Researcher: The target is a cryptochrome/DNA photolyase FAD-binding domain-containing protein from a Gammaproteobacteria bacterium: MGWREFIRGVYWENMPQYKNLNFWSHKLKLNNNWYSGETGIPPLDDAIIESRDLAYSHHINRLMVISNLMTLTGIHPNEMYKWFMEMYIDAYDWVMVPNVYGMGSYADGGIFSTKPYICGSSYMLRMSNYSKGDWCDTVDGLYWGFIENNIKFLNLTSASPL

The starting design is an 82-residue minibinder: MSREERRKIKMYASDIMLQLATAGVSVSREEAERLSREYVRLLKREGLFEQDQKRNYYRFIRRLRRFLRRFPRFRKKLPPDQ

This is the structural model for those sequences.
């Protein structure tokens, strides 16, 4: 089965209820900092600005930087969906719904993937030219704090990605 | 100012910037460091400077947000502890 057919299948099988799923019960709304790139986390700020200015970014930046930090900071999945639909020229509903509610946030509780795709600063350093800095402690604090707060679930589904 | 104190000021400034950003407040790195210096001063006064404030990260964030609510310009943006 091709990737495109898999995503379409997930979308078709789970709409319209898919957009109501919120496994982590996250509640925060996006504010201007997620559009201006003023979060203080350099890889996140750069990814926001690139997306805004180009209407495109690499899938890795969408998943492992943007949606990762939205999830780790408690952004509601519907706010993430809105942001992704606004920012990208290739935003199709049947693509973005499974990407946001499944892979990007784990809001669907495992329909799309068996594990949340969350990570700390070491992944971001490996995949880029960023130097270590104070932002690493902040990102890693968010990451390990999220794991500690959700340890019962994460132990049942194996360790999350690093 | 000692090296360790300077390090912690810069470290907490990054946390402050992100927490204010998630609350819809932009501050410069310079202002975040000023706020962090006030936070470090509070920790020293309380005898908590040497303690690892980030050992329990969610507790650290709750305490940090409580500190930030002391400033009127942030209070409405940072609701009381949940």
């Amino acid at each position: 089965m091709g990737w495109r057919e898999f995503i379409r299948g997930v979308y078709w099988e789970n709409m319209p209820q898919y957009k109501n799923l919120n496994f982590w019960s996250h509640k925060l709304k996006l504010n201007n900092n997620w559009y201006s790139g003023e979060t203080g986390i350099p890889p996140l700020d750069d990814a926001i600005i690139e997306s805004r200015d180009l209407a495109y970014s690499h899938h890795i930046n969408r998943l492992m930087v943007i949606s990762n930090l939205m999830t780790l900071t408690g952004i509601h999945p519907n706010e993430m969906y809105k942001w992704f639909m606004e920012m990208y020229i290739d935003a199709y509903d049947w693509v973005m719904v499974p990407n946001v509610y499944g892979m990007g946030s784990y809001a669907d509780g495992g329909i799309f993937s068996t594990k949340p795709y969350i990570c700390g600063s070491s992944y971001m350093l490996r995949m880029s030219n960023y130097s270590k800095g104070d932002w690493c402690d902040t990102v890693d604090g968010l990451y390990w704090g999220f794991i500690e707060n959700n340890i019962k679930f994460l132990n049942l589904t194996s360790a999350s990605p690093l | 100012m000692s090296r360790e104190e300077r390090r912690k000021i810069k470290m907490y400034a990054s946390d402050i910037m992100l927490q204010l950003a998630t609350a819809g407040v932009s501050v410069s790195r310079e202002e975040a460091e000023r706020l962090s210096r006030e936070y470090v001063r509070l920790l020293k006064r309380e005898g908590l400077f040497e303690q690892d404030q980030k050992r329990n990260y969610y507790r650290f964030i709750r305490r940090l947000r409580r500190f930030l609510r002391r400033f009127p310009r942030f209070r409405k943006k940072l609701p009381p502890d949940q």

Where do they meet?

Modeller: Every structure and outcome here is computed, and none is measured. The binder's first helix lies against target helix residues Asp134, Asp137, Thr138 and Leu142, and reaches Asn31, Asn33 and Thr39. Binder Ser26 hydrogen-bonds to target Asn33 and Glu38, and binder Arg29 forms a salt bridge with target Asp134. Tyrosines on the binder's third helix cover target Gly141, Leu142, Gly145 and Asn149.

Researcher: What is the expected effect of M1P+K54F on binding?

Modeller: It is expected to diminish binding greatly. Binder Met1 has no stable target contact, and loop residue Lys54 only grazes target Asp137 and Thr138. The candidate cannot be placed reliably, and those sparse contacts do not explain why.

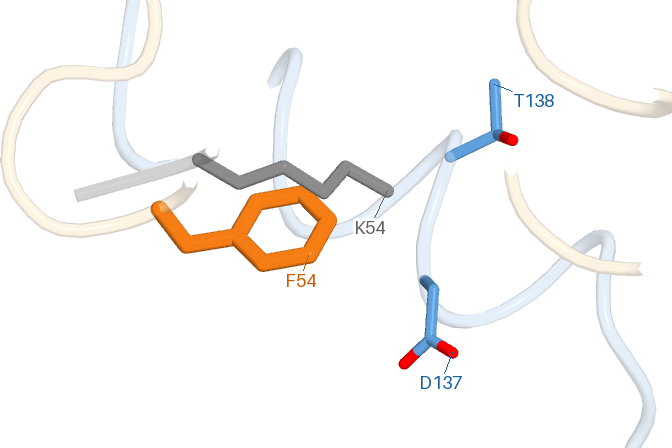
K54F overlaid on the earlier pose near target Asp137 and Thr138, with the old side chain gray, the new one orange and target residues blue. Here and below, any dashes link polar atoms that lie close in one sampled model; the discussion ignores those that don't recur across predictions.

Researcher: Relative to the running best, is D15S+R29H tighter or looser?

Modeller: Much looser, by prediction, with no dependable pose. Binder Asp15, in the first helix, hydrogen-bonds to target Thr138. In the second helix, a shorter, mostly neutral histidine probably cannot keep Arg29's salt bridge to target Asp134, though neither mutation is isolated.

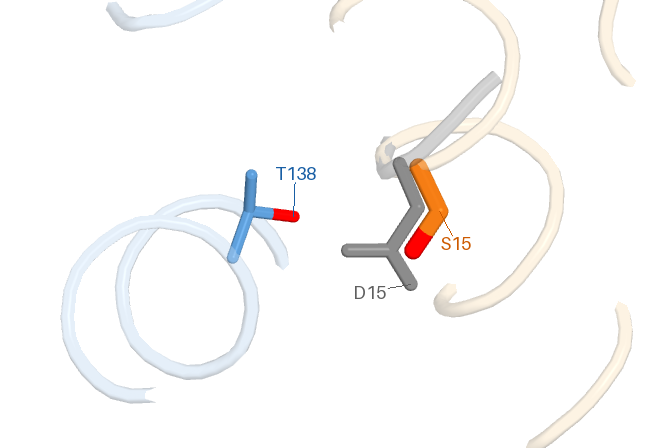
D15S overlaid on the earlier pose beside target Thr138.

Researcher: How would L42E+K54F change engagement with the target?

Modeller: It weakens modelled engagement sharply, leaving no clear placement. Binder Leu42, in the second helix, has no steady target contact, so a charge there might disturb the binder's own packing. Its effect cannot be separated from that of K54F.

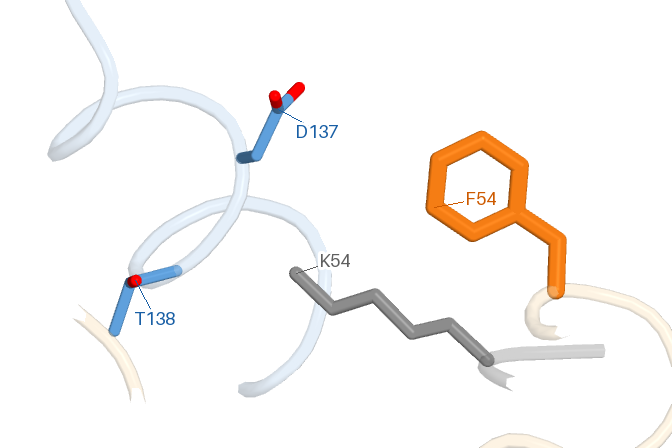
K54F overlaid on the earlier pose near target Asp137 and Thr138.

Researcher: Does E30K+E38Q+Y57F help, hurt or make no difference?

Modeller: It hurts predicted binding badly, and the pose becomes uncertain. The binder's Glu30 and Glu38, in the second helix, make no lasting target contact, while its Tyr57 rests on target Gly141 and Leu142. Phenylalanine keeps the ring but drops the hydroxyl; either that or the more positive charge could matter.

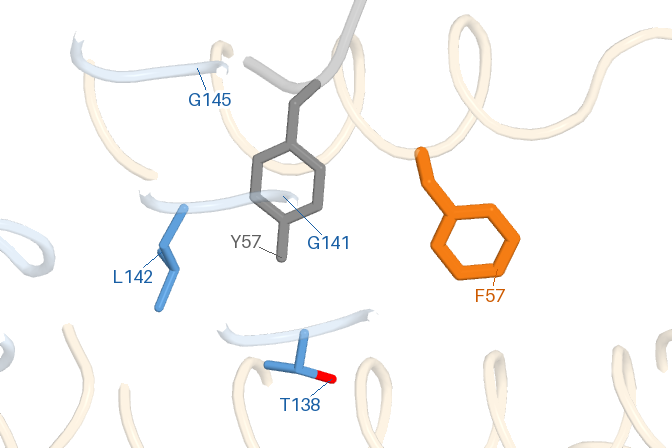
Y57F overlaid on the earlier pose with target Thr138, Gly141, Leu142 and Gly145.

Researcher: What binding outcome is expected for D15S+Q53N+K54F?

Modeller: Likely improved, and this candidate becomes the running best. Binder Ser15 keeps the hydrogen bonds to target Thr138, Phe54 packs against target Asp137 where lysine only brushed it, and loop position 53 still has no steady contact. Binder Lys10 gains packing on target Asp134, while binder Leu18 loses target Leu142. Removing a negative charge near the target's aspartates may help. However, D15S and K54F both appear in poor candidates too, so the credit belongs to the combination.

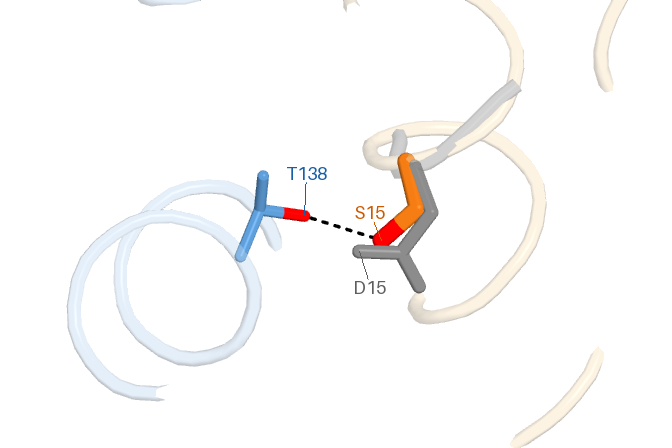
D15S beside target Thr138.

Researcher: Can E30K+K77H be regarded as beneficial?

Modeller: No, it is predicted to be highly detrimental, with no trustworthy pose. Neither binder Glu30 nor Lys77, in the fourth helix, holds on to the target, so the contacts offer no explanation.

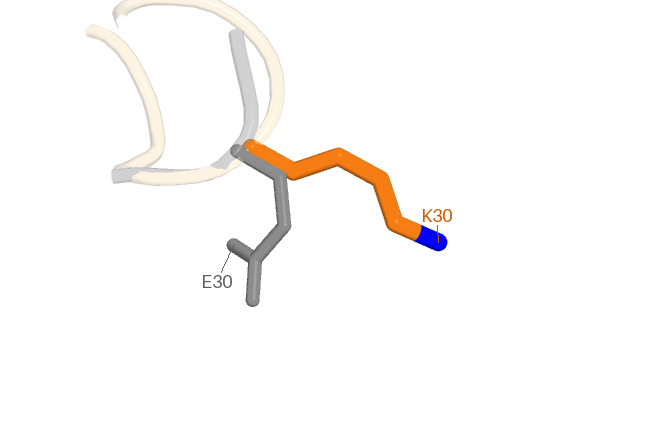
E30K overlaid on the earlier pose, with no target residue close enough to draw.

Researcher: What effect should Q51R+K77H have on binding?

Modeller: It is expected to diminish binding. Binder loop position 51 and helix position 77 lack stable target contacts both before and after, leaving the decline unexplained.

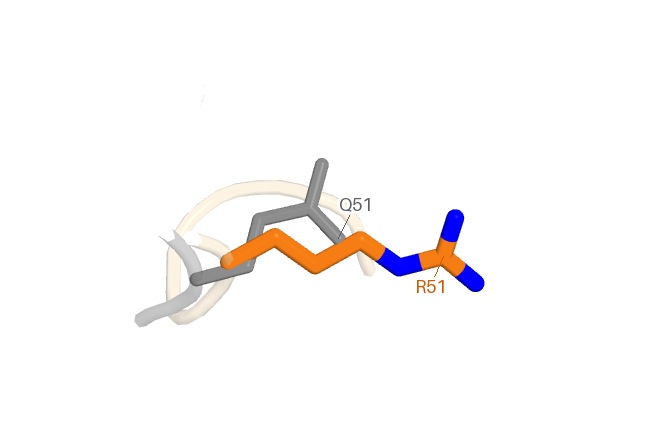
Q51R, with no target residue near enough to show.

Researcher: Is S15K+Y58W tighter or looser than the running best?

Modeller: Far looser in the prediction, and not reliably placed. Binder Ser15 hydrogen-bonds to target Thr138, and binder Tyr58 lies against target Gly145 and Asn149. Both replacements are bulkier and may crowd this close approach.

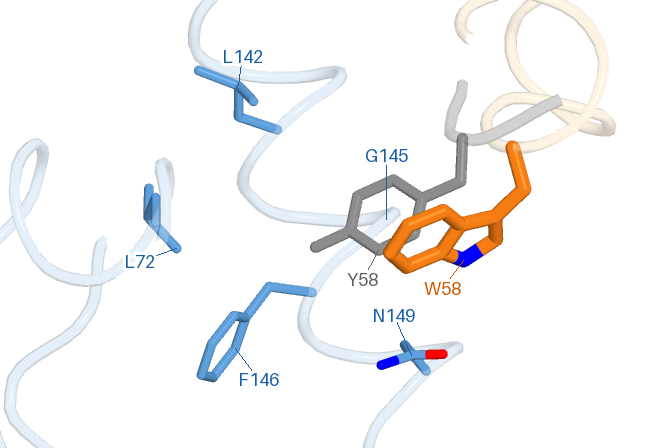
Y58W overlaid on the earlier pose with target Leu72, Leu142, Gly145, Phe146 and Asn149.

Researcher: How would Q51R+R63E change engagement?

Modeller: It strengthens predicted engagement, and both mutations join the running best. Neither binder position 51 nor 63, in the third helix, steadily touches the target before or after, so contacts do not explain the gain. Q51R fares worse alongside K77H, which suggests that its partner matters.

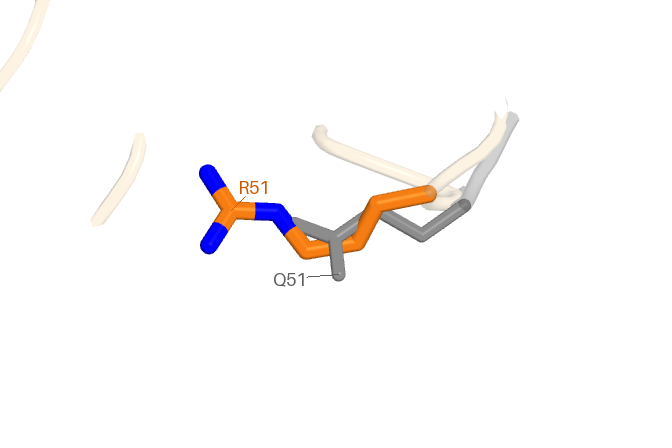
Q51R, with no target residue within drawing range.

Researcher: How do you rate L18N+A23Y?

Modeller: It hurts modelled binding severely, and no convincing pose emerges. In the running best, binder Leu18 nestles against target Thr39, Ile41 and Thr138, while Ala23, also in the first helix, just brushes target Asn31. Polar asparagine probably suits that patch less well than leucine, and tyrosine adds bulk at the edge.

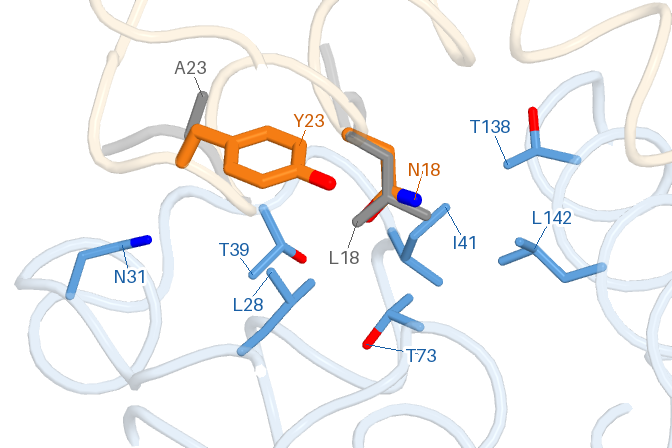
L18N+A23Y overlaid on the earlier pose, with target residues including Asn31, Thr39, Ile41 and Thr138.

Researcher: What is the expected binding outcome of A21G+S26E?

Modeller: Likely much impaired, with the placement unresolved. Binder Ala21 packs against target Asn33 and Thr39 and makes a backbone hydrogen bond to Asn31. Glycine removes its methyl group and may loosen the helix. In the following loop, replacing Ser26 with glutamate could turn a hydrogen bond to target Glu38 into repulsion.

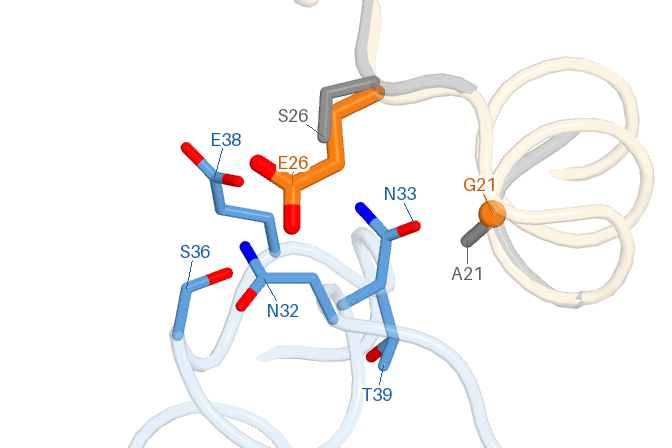
A21G+S26E overlaid on the earlier pose with target Asn32, Asn33, Ser36, Glu38 and Thr39.

Researcher: Is M1P+I61L+L64A beneficial for engagement?

Modeller: No, it is computed to be very detrimental, without a dependable pose. None of these binder positions has a steady target contact. Changing Ile61 and Leu64 might unsettle the third helix, which carries the interface tyrosines, but the contacts cannot establish that.

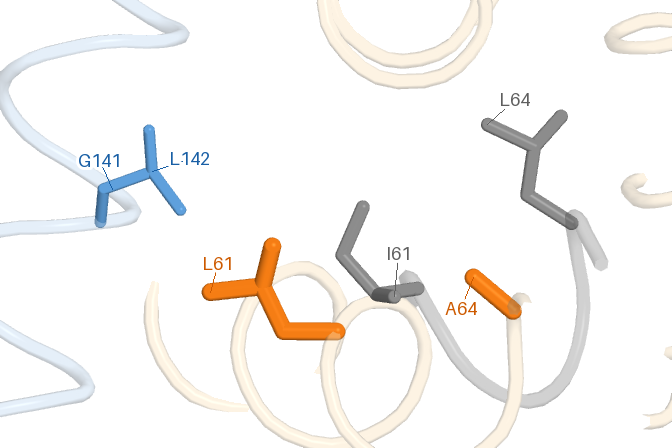
I61L+L64A with target Gly141 and Leu142.

Researcher: What effect is expected from L18D+A21I+Y57W?

Modeller: Binding is expected to fall steeply, and the docking is uncertain. Aspartate brings a charge to where binder Leu18 meets target Ile41. Isoleucine may crowd target Asn33 and Thr39, and tryptophan may fit poorly over target Gly141 and Leu142. Any of them could contribute.

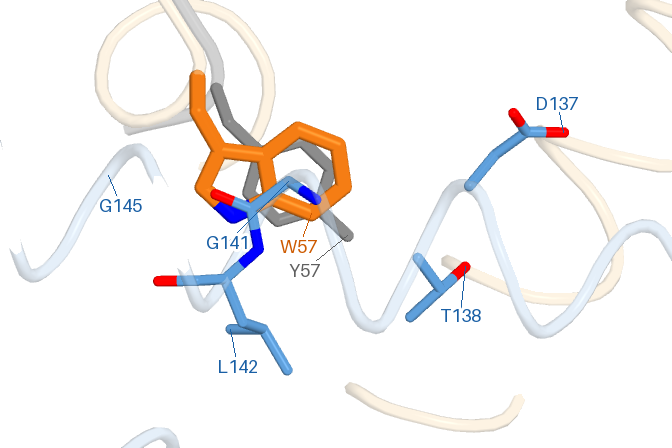
Y57W overlaid on the earlier pose with target Asp137, Thr138, Gly141, Leu142 and Gly145.

Researcher: Does M11N+L18T give a tighter or looser binder?

Modeller: A far looser one is predicted, with no clear placement. Binder Met11 lies against target Asp137, about two helical turns from binder Leu18. Shorter, more polar side chains at both positions plausibly weaken the first helix's packing.

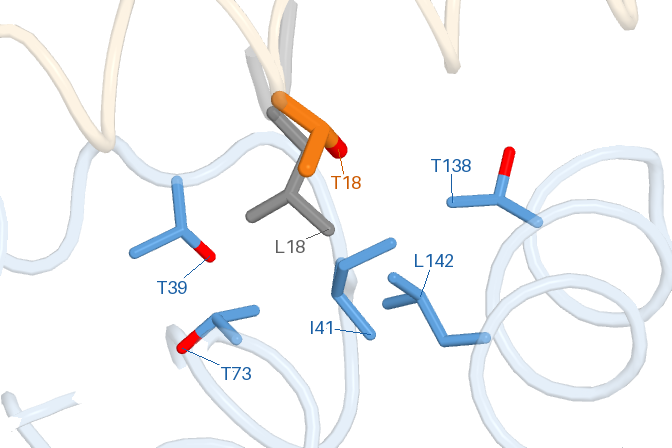
L18T overlaid on the earlier pose with target Thr39, Ile41, Thr73, Thr138 and Leu142.

Researcher: How would M17Q+L18M+A23F alter engagement?

Modeller: It greatly weakens computed engagement, leaving the pose in doubt. Binder Met17 covers target Gly40, where glutamine would be more polar. Methionine at 18 stays hydrophobic but lacks leucine's branched shape, and phenylalanine at 23 may crowd target Asn31. Their effects cannot be separated.

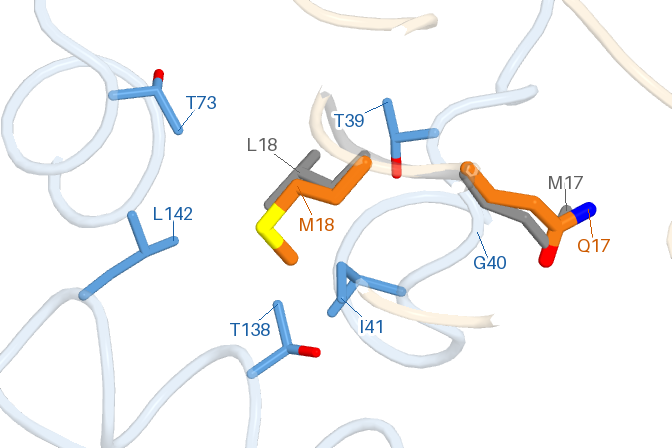
M17Q+L18M overlaid on the earlier pose, with target residues including Thr39, Gly40, Ile41 and Thr138.

Researcher: Is L18A+Y57F helpful, harmful or neutral?

Modeller: Very harmful to predicted binding, with no reliable pose. Alanine is probably too short to fill binder Leu18's place against target Thr39, Ile41 and Thr138. Losing the hydroxyl of binder Tyr57 may also contribute.

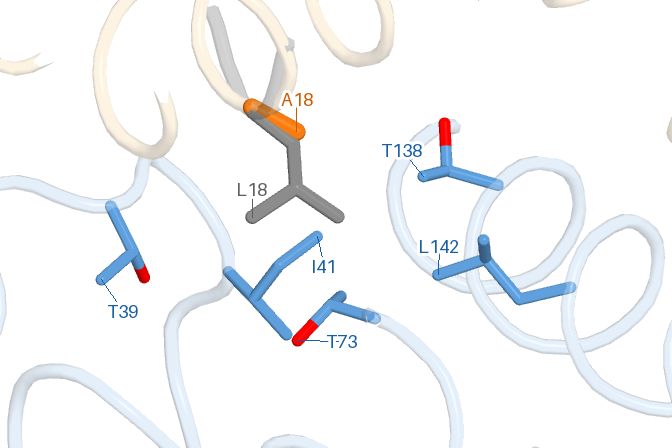
L18A overlaid on the earlier pose with target Thr39, Ile41, Thr73, Thr138 and Leu142.

Researcher: How is K10R+Y57H expected to bind, relative to the running best?

Modeller: Likely far worse, and the prediction cannot place it securely. Binder Lys10, in the first helix, leans on target Asp134; arginine keeps the charge but changes the shape. Histidine's smaller, more polar ring may cover target Gly141 and Leu142 less well than tyrosine does.

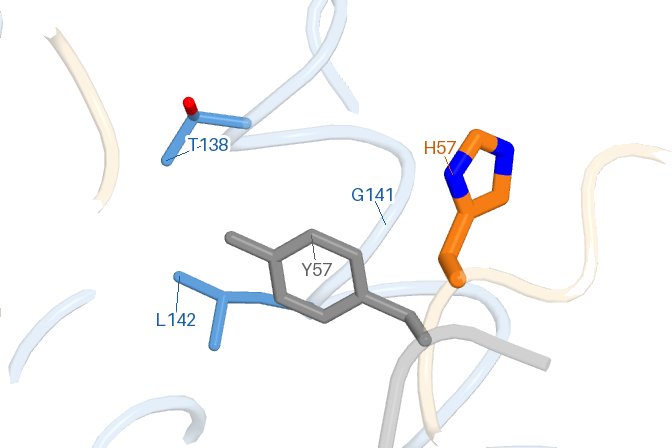
Y57H overlaid on the earlier pose with target Thr138, Gly141 and Leu142.

Researcher: Which design is best overall?

Modeller: The one carrying D15S+Q51R+Q53N+K54F+R63E. It is predicted to be far better than the start, with a confidently modelled interface. Its sequence is: MSREERRKIKMYASSIMLQLATAGVSVSREEAERLSREYVRLLKREGLFERDNFRNYYRFIRELRRFLRRFPRFRKKLPPDQ

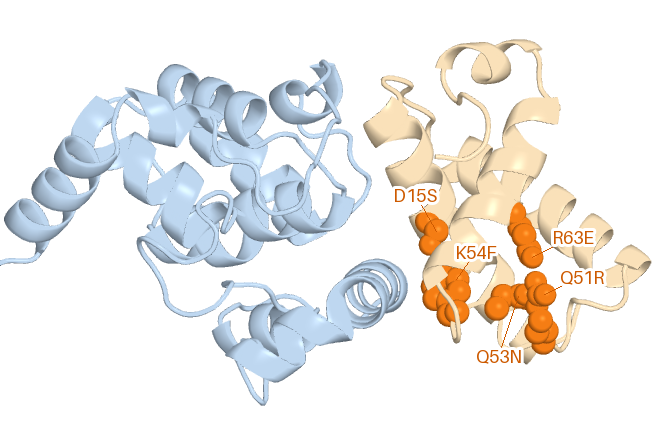
The final complex, with the target pale blue, the binder pale orange and side chains that differ from the start as orange spheres.

Researcher: What does this target want from a binder?

Modeller: The predictions favor a first helix that combines small hydrogen-bonding side chains with hydrophobic packing. Binder Ser14 and Ser15 bond to target Thr138, while binder Met17 and Leu18 cover the target loop from Thr39 to Ile41. The binder's compact Ala21 and Thr22 make backbone hydrogen bonds to target Asn31, and its small, neutral Ser26 meets target Asn33 and Glu38.

Target Asp134 is matched by positive binder residues, Lys10 and Arg29, while target Asp137 takes packing from binder Met11 and Phe54. Binder Tyr57 and Tyr58 lie over target Gly141 and Gly145, where the absence of side chains probably lets rings approach closely.

The predictions disfavor candidates that replace Leu18 or either tyrosine, resize Ala21, enlarge Ala23, put an acid at 26 or give up Arg29. These mutations all come with others, so each warning is an inference. Positions without target contacts also shift the outcome in both directions, so a mutation is best judged together with its partners.